Interviewer: The target is endoribonuclease YbeY from Alphaproteobacteria: MITVELQTVCPDWPQDQGHPLAERCAAILGAEMPEVSGVIALRLTDDTELQALNKSFRGKDTPTNVLSFPADPFSTPPGEDLFLGDIAIAYGVCAREAEARAFPLDRHLAHLILHGFLHLLGYDHQSDADAAVMEDLEATLMDRLGYGNPYAGDEASS

The starting design is a 64-residue minibinder: MLTEEQKVAIAYDYFMRAVIYGEIPKSDEEEKEIIKKFLEEVGITDFEAGRKHIKEIREKGAKA

Predicted complex (target, then binder):
Amino acid sequence: MITVELQTVCPDWPQDQGHPLAERCAAILGAEMPEVSGVIALRLTDDTELQALNKSFRGKDTPTNVLSFPADPFSTPPGEDLFLGDIAIAYGVCAREAEARAFPLDRHLAHLILHGFLHLLGYDHQSDADAAVMEDLEATLMDRLGYGNPYAGDEASS
Amino acid sequence: MLTEEQKVAIAYDYFMRAVIYGEIPKSDEEEKEIIKKFLEEVGITDFEAGRKHIKEIREKGAKA
Repeated sequence: MITVELQTVCPDWPQDQGHPLAERCAAILGAEMPEVSGVIALRLTDDTELQALNKSFRGKDTPTNVLSFPADPFSTPPGEDLFLGDIAIAYGVCAREAEARAFPLDRHLAHLILHGFLHLLGYDHQSDADAAVMEDLEATLMDRLGYGNPYAGDEASS
Repeated sequence: MLTEEQKVAIAYDYFMRAVIYGEIPKSDEEEKEIIKKFLEEVGITDFEAGRKHIKEIREKGAKA
């Protein structure tokens, strides 16, 4: 069972939509991967915070839409539910990306949440093969949420 | 018994979450103080070696 602990720190996020969406994402992921369990901390924040975090942890002084911080298993105290890690999502980048693709904000937020979840589980997209695996999972999870494939219309290419 | 590698990984997780939920360091000096605190908490006394190892973990840790 995957549990999400949500914190919304940027007032631009719709106040009542983040938590129900995060719970739906966790439930769908748990159904697809019943062997996975643990706690995820999700932080809905702004571009300034994501830019500062991106600079601090990745050396890139620019906003990004989502950052995932996988936790080391030894950091979870014995007898407690496994802590999988932290996710931070920037409102401004998320909203601009949704608008550019003509998606509702909740649809794009769901994709970024699931993308972050998969990173905490060890998926990445550094090679084409890894990217294909991760993107296929994202598409499956998004379809189960009722949002359709986030990569629909993308060409299979570089 | 925890290895030195495991201790450093725990100290990094403490530092990472302190930055995420606290105040992002405004200088290299402030960052060094925060890292030193968590290295001490896990029993690491060679702070230069510990900071170098934390830097290596950090560059691989956050995913976009």

Where do they meet?

Designer: The binder's first helix lies across the target's Phe57, Phe69 and Phe74 and its acidic Asp72 and Asp86. The binder's tail reaches target His115, His119 and His125. Nothing here is measured; structures and effects on binding are all computed.

Interviewer: What does the first mutation, E59D, do?

Designer: Predicted affinity falls, so the start remains the working design. Glu59, in the binder's third helix, only grazes target Phe57, and the shorter Asp59 has no lasting contact. Binder Tyr12 and Phe15 also lose their packing against Phe57, which suggests an indirect cost.

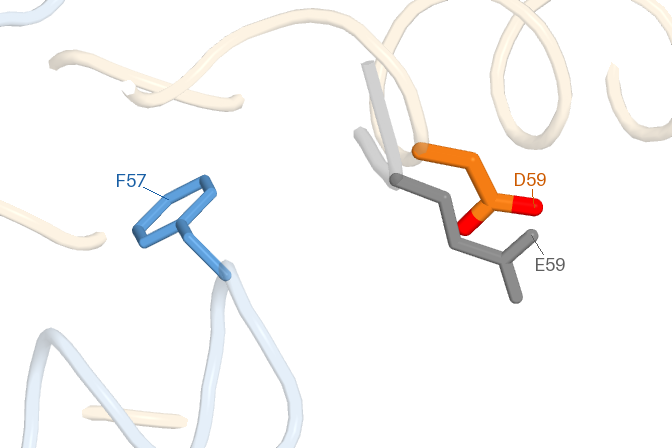
E59D beside target Phe57, with the old side chain gray, the new one orange and the target's residues blue. Here and below, any dashes link polar atoms that lie close in one sampled model; the text goes by what most predictions agree on, which may be fewer bonds.

Interviewer: What about Q6Y with R17Y?

Designer: The pair scores far below the working design. In the first helix, Gln6 rests on target Phe74, while Arg17 touches target Phe83 and forms a salt bridge with Asp86. The variant cannot be placed reliably. Losing that charge pair may matter, but neither mutation is isolated.

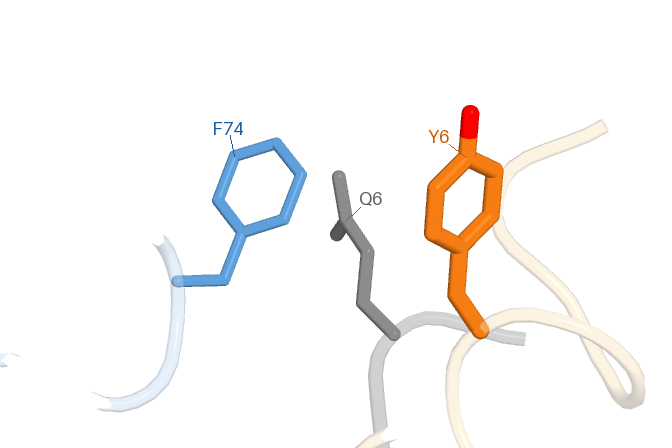
Q6Y beside target Phe74.

Interviewer: And I20L with K63Q?

Designer: Predicted affinity is lower. Binder Leu20 keeps isoleucine's contacts with target Phe69 and Asp86 and adds Leu53. In the tail, Gln63 keeps lysine's backbone hydrogen bond to target Ser68 and its packing against His119. The contacts don't explain the drop.

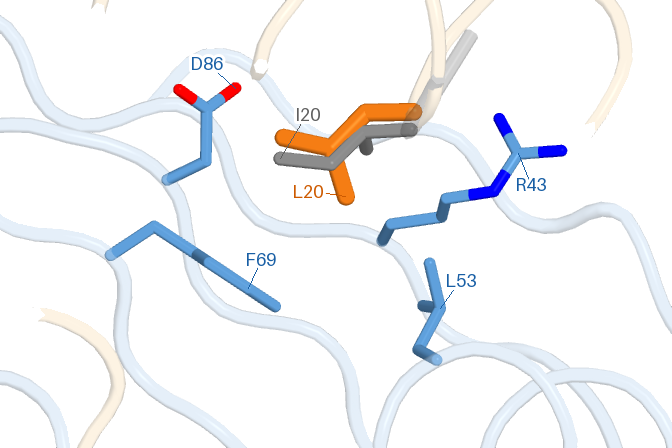
I20L among target Arg43, Leu53, Phe69 and Asp86.

Interviewer: How does Y21L fare?

Designer: It is inferior by the score. Tyr21, on the first helix, lies against target Arg43 and Asp86 and hydrogen-bonds to the latter. Leucine holds no steady contact, so this polar patch probably suits tyrosine's reach and hydroxyl.

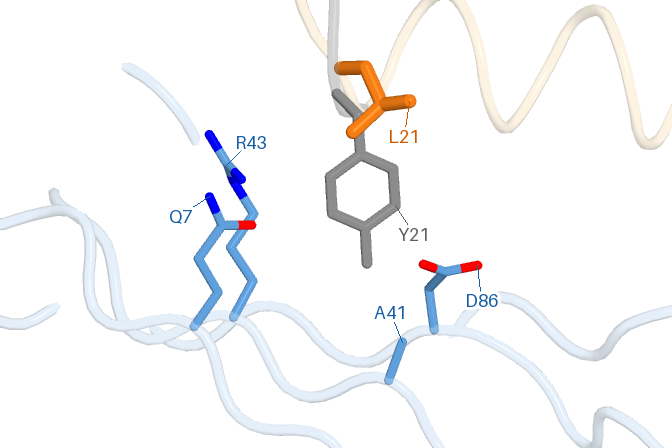
Y21L with target Gln7, Ala41, Arg43 and Asp86.

Interviewer: What comes of I10V with A64N?

Designer: Predicted affinity rises, and both enter the working design. Binder Val10 sits against target Phe74 as isoleucine does. At the tail's tip, Asn64 keeps the backbone hydrogen bonds to the target histidines, and adds packing against target Arg58 and hydrogen bonds to Thr64 and the Val66 backbone. An amide can bond where alanine's methyl cannot, a plausible source of the gain, though the mutations come together.

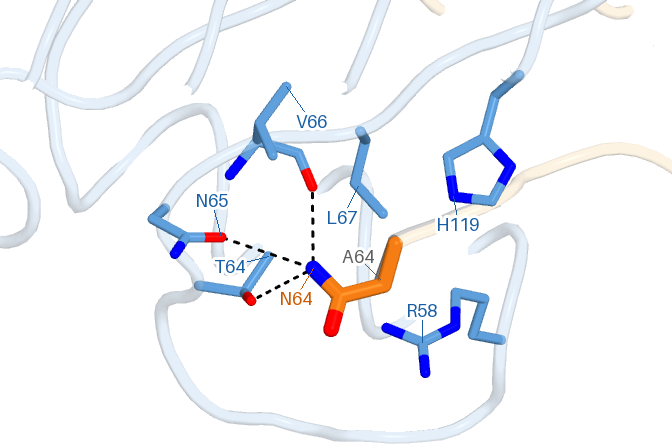
A64N with target Arg58, Thr64, Asn65, Val66, Leu67 and His119.

Interviewer: And I24R?

Designer: It scores above the working design and is carried forward. Ile24, in the loop after the first helix, touches target Ala52. Arg24 instead lies against target Glu49 and forms a salt bridge with it, so a long, positive side chain seems to make better use of this spot.

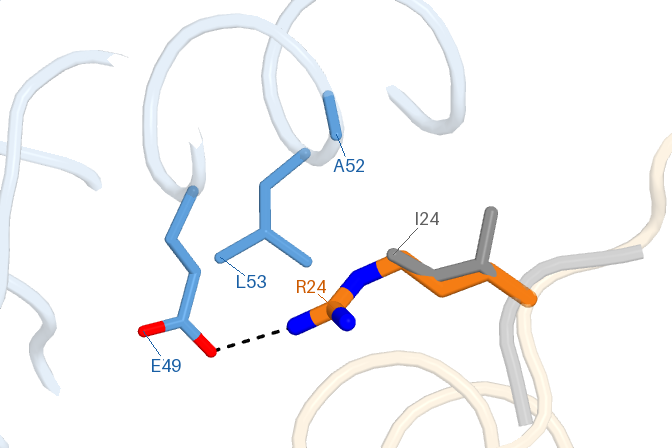
I24R near target Glu49, Ala52 and Leu53.

Interviewer: The next round pairs A9I with G61A. What happens?

Designer: Predicted affinity decreases, so neither is kept. Binder position 9 meets target Asp72 with either side chain, and tail position 61 still only brushes target Ser68 and Pro70. Binder Asp13 loses contact with target Ala71, but that doesn't show which mutation is costly.

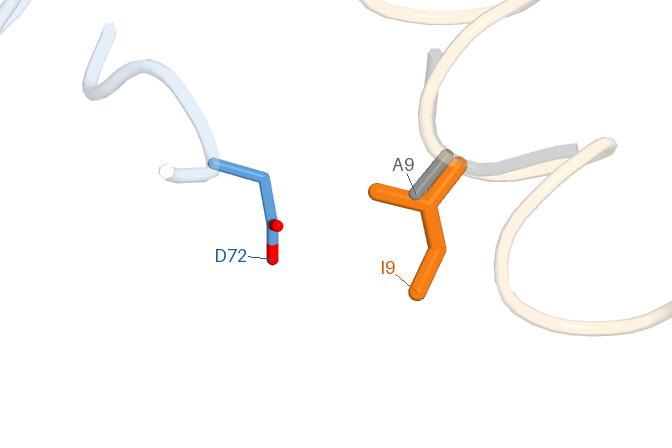
A9I beside target Asp72.

Interviewer: What about M16I with R58L?

Designer: They score below the working design. Binder Ile16 touches target Phe57 and Phe69, as methionine does. The binder's Arg58, in the third helix, hydrogen-bonds to the backbone of target Ser56, and leucine trades this for packing against Phe57. The lost bond may contribute, as may isoleucine's branching within a helix.

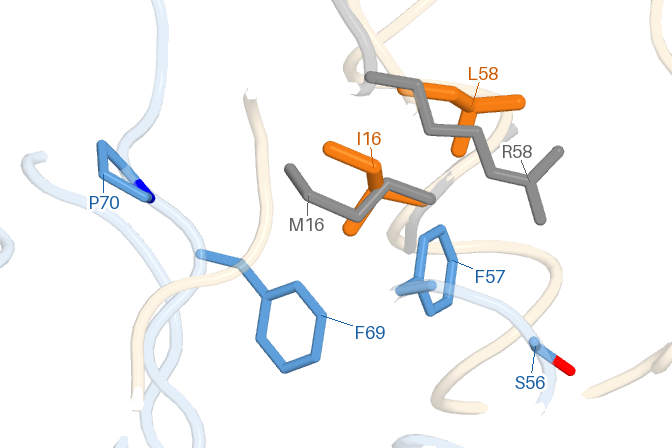
M16I and R58L with target Ser56, Phe57, Phe69 and Pro70.

Interviewer: And G61A by itself?

Designer: Predicted affinity is lower, and glycine stays. Binder Ala61 skims target Ser68 and Pro70 as glycine does, and now Phe57 too. Such faint contacts offer no clear reason.

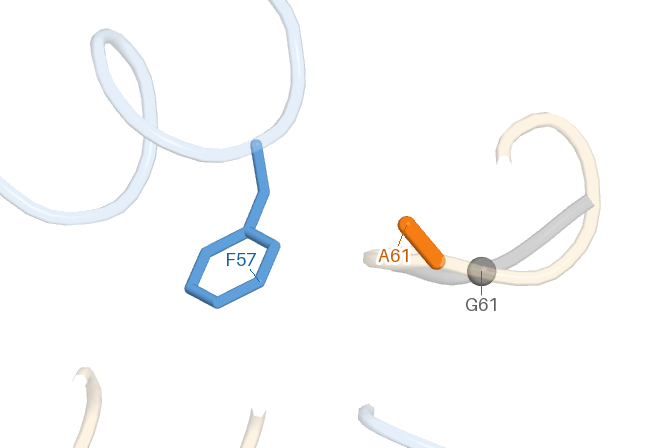
G61A near target Phe57.

Interviewer: How do A9E and I20W do together?

Designer: By the score, they are inferior. Binder Glu9 puts a negative charge beside target Asp72, where alanine simply packs. Binder Trp20 keeps target Phe69 and Asp86 and adds Leu53, Phe57, Leu67, Ile87 and Ala88, but binder Tyr12 and Phe15 come off Phe57. Repulsion, crowding or both could outweigh the extra contact.

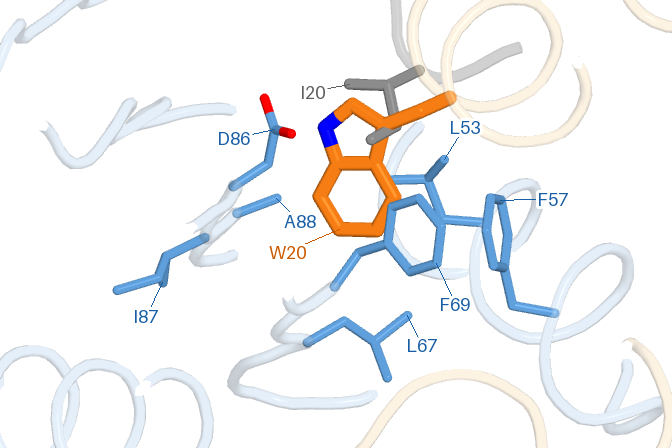
I20W among target Leu53, Phe57, Leu67, Phe69, Asp86, Ile87 and Ala88.

Interviewer: What does R58K do?

Designer: Predicted affinity is about the same, so the working design stands. Binder Lys58 preserves arginine's hydrogen bond to the target Ser56 backbone and adds contact with Phe57, while binder Arg17 loses its packing against target Asp86. One long, positive donor apparently substitutes for the other.

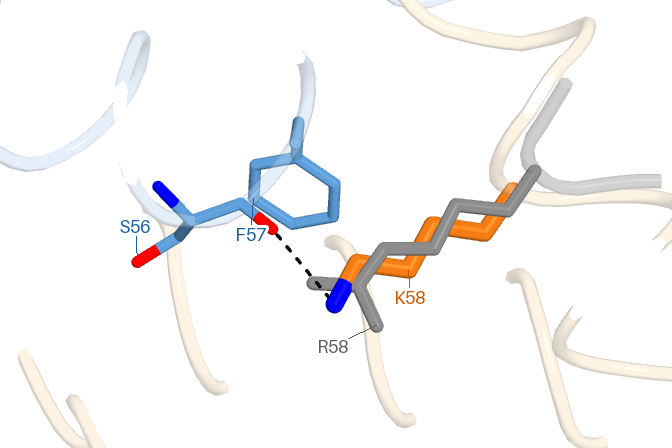
R58K beside target Ser56 and Phe57.

Interviewer: And Q6R with E31D?

Designer: Predicted affinity falls sharply. Binder Arg6 keeps glutamine's contact with target Phe74 and gains a salt bridge to Asp72. Position 31, in the binder's second helix, has no stable target contact either way. The contacts leave the loss unexplained, although aspartate generally suits helices less well than glutamate.

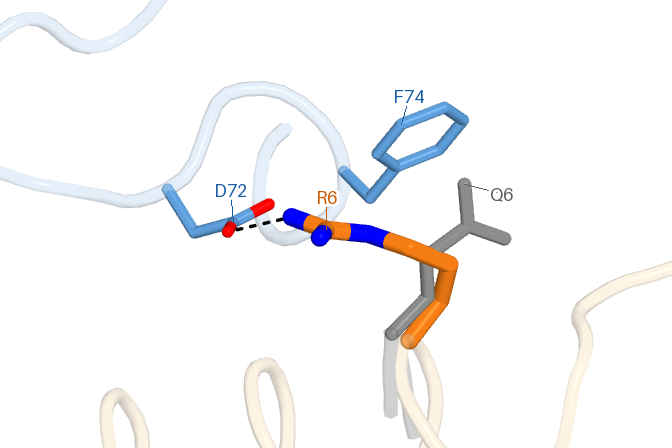
Q6R with target Asp72 and Phe74.

Interviewer: What happens with M16A, R58K and G61A combined?

Designer: Predicted affinity increases, and all three join the working design. Binder Ala16 keeps methionine's contact with target Phe57 but gives up Phe69. Binder Lys58 again bonds to target Ser56 and touches Phe57, while Ala61 remains at the fringe of the interface. Alone, R58K is neutral and G61A unfavorable, so the gain seems to need M16A, by itself or in combination. Perhaps the smaller side chain leaves its neighbors room to settle.

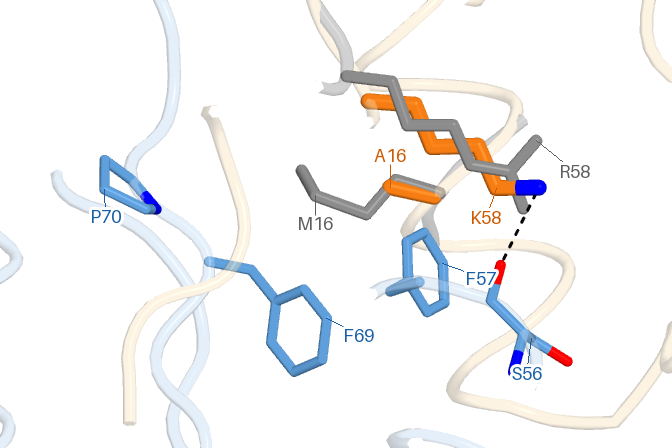
R58K and M16A with target Ser56, Phe57, Phe69 and Pro70.

Interviewer: How does A9I fare on that background?

Designer: It scores about level and isn't adopted. Binder Ile9 meets target Asp72 as alanine does, while binder Val10 and Asp13 lose their packing against target Ser75 and Ala71, respectively. The extra bulk appears to add nothing.

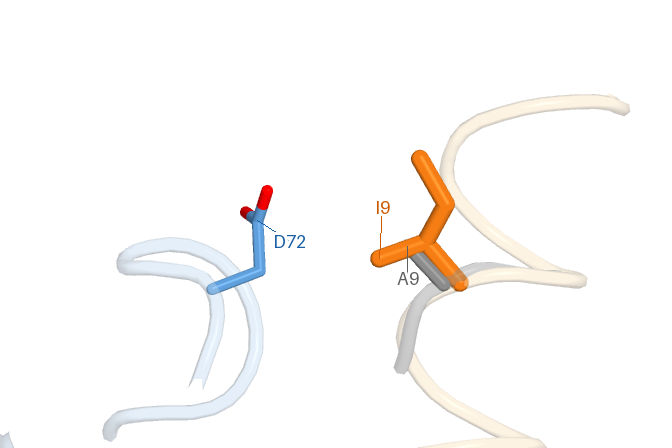
A9I next to target Asp72.

Interviewer: What about R17Q, A62K and N64E?

Designer: Predicted affinity is far lower, and the variant's position on the target is uncertain. In the working design, Arg17 pairs with target Asp86, Ala62 nestles against target Phe57, Arg58 and Phe69, and Asn64 hydrogen-bonds to target Thr64 and Val66. Glutamine removes a charge, lysine adds bulk and charge, and glutamate lacks asparagine's side-chain donor. Any of these could be responsible.

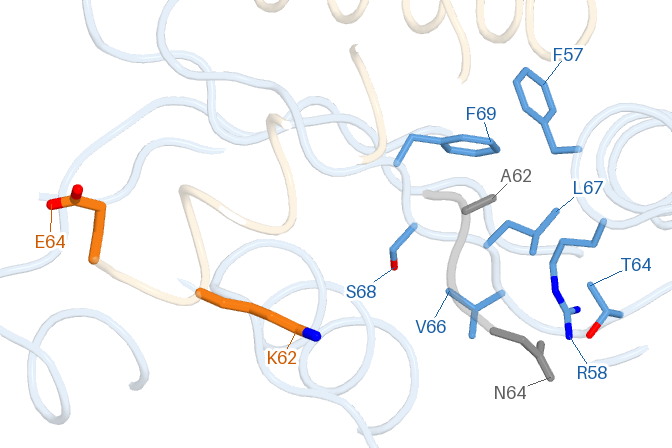
N64E and A62K, laid onto the earlier design's pose, with target Phe57, Arg58, Thr64, Val66, Leu67, Ser68 and Phe69.

Interviewer: And F15R?

Designer: It scores far below the working design. Phe15, on the first helix, lies against target Phe57, and with arginine no dependable binding arrangement emerges. A charge probably disrupts this hydrophobic cluster, or the binder's own fold.

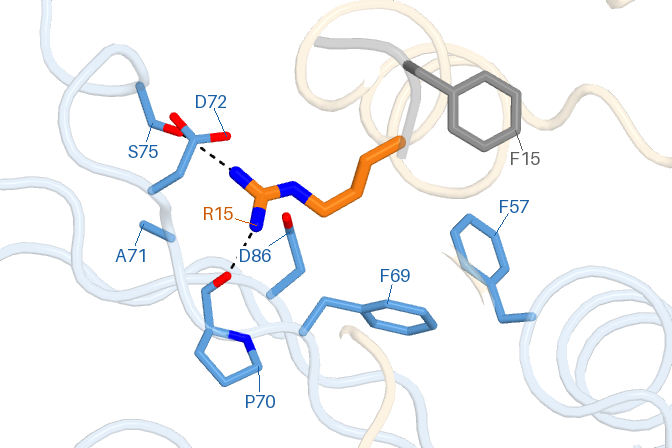
F15R with target Phe57, Phe69, Pro70, Ala71, Asp72, Ser75 and Asp86.

Interviewer: Which design is best overall?

Designer: The one carrying I10V, M16A, I24R, R58K, G61A and A64N. Its predicted affinity is far higher than the start's, and its interface is modelled with confidence: MLTEEQKVAVAYDYFARAVIYGERPKSDEEEKEIIKKFLEEVGITDFEAGRKHIKEIKEKAAKN

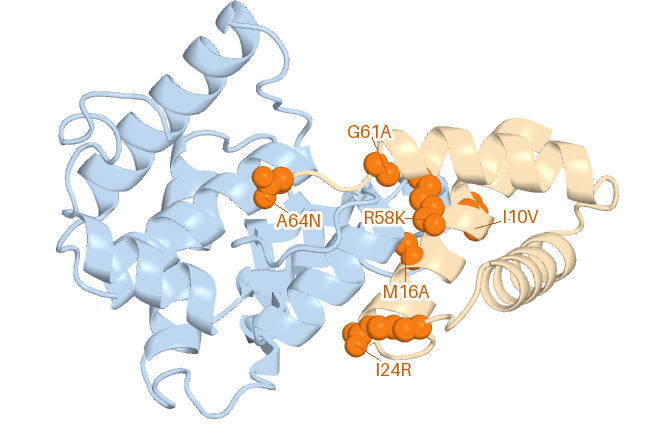
The final complex, with the target pale blue, the binder pale orange and side chains that differ from the start as orange spheres.

Interviewer: So what does this target want from a binder?

Designer: The predictions favor a helix that covers the target's phenylalanines. Binder Tyr12, Phe15, Ala16 and Val19 surround target Phe57, binder Ile20 meets Phe69, and binder Gln6 and Val10, with nearby Leu2, cover Phe74. Polar partners flank that packing: binder Arg17 and Tyr21 for target Asp86, binder Arg24 for Glu49, and binder Asp13 for Ser75 and the Asp72 backbone.

They also favor a long hydrogen-bond donor at binder position 58, and a tail whose backbone bonds to target Ser68 and the histidines, ending in asparagine. Alanines at binder positions 16 and 61 are supported only together, alongside Lys58.

They disfavor arginine at binder position 15, leucine at 21 and aspartate at 59. With less certainty, since the mutations come in groups, they also disfavor replacing binder Gln6, Arg17 or Ile20, or putting an acid beside target Asp72. Extra contacts alone do not ensure higher predicted affinity.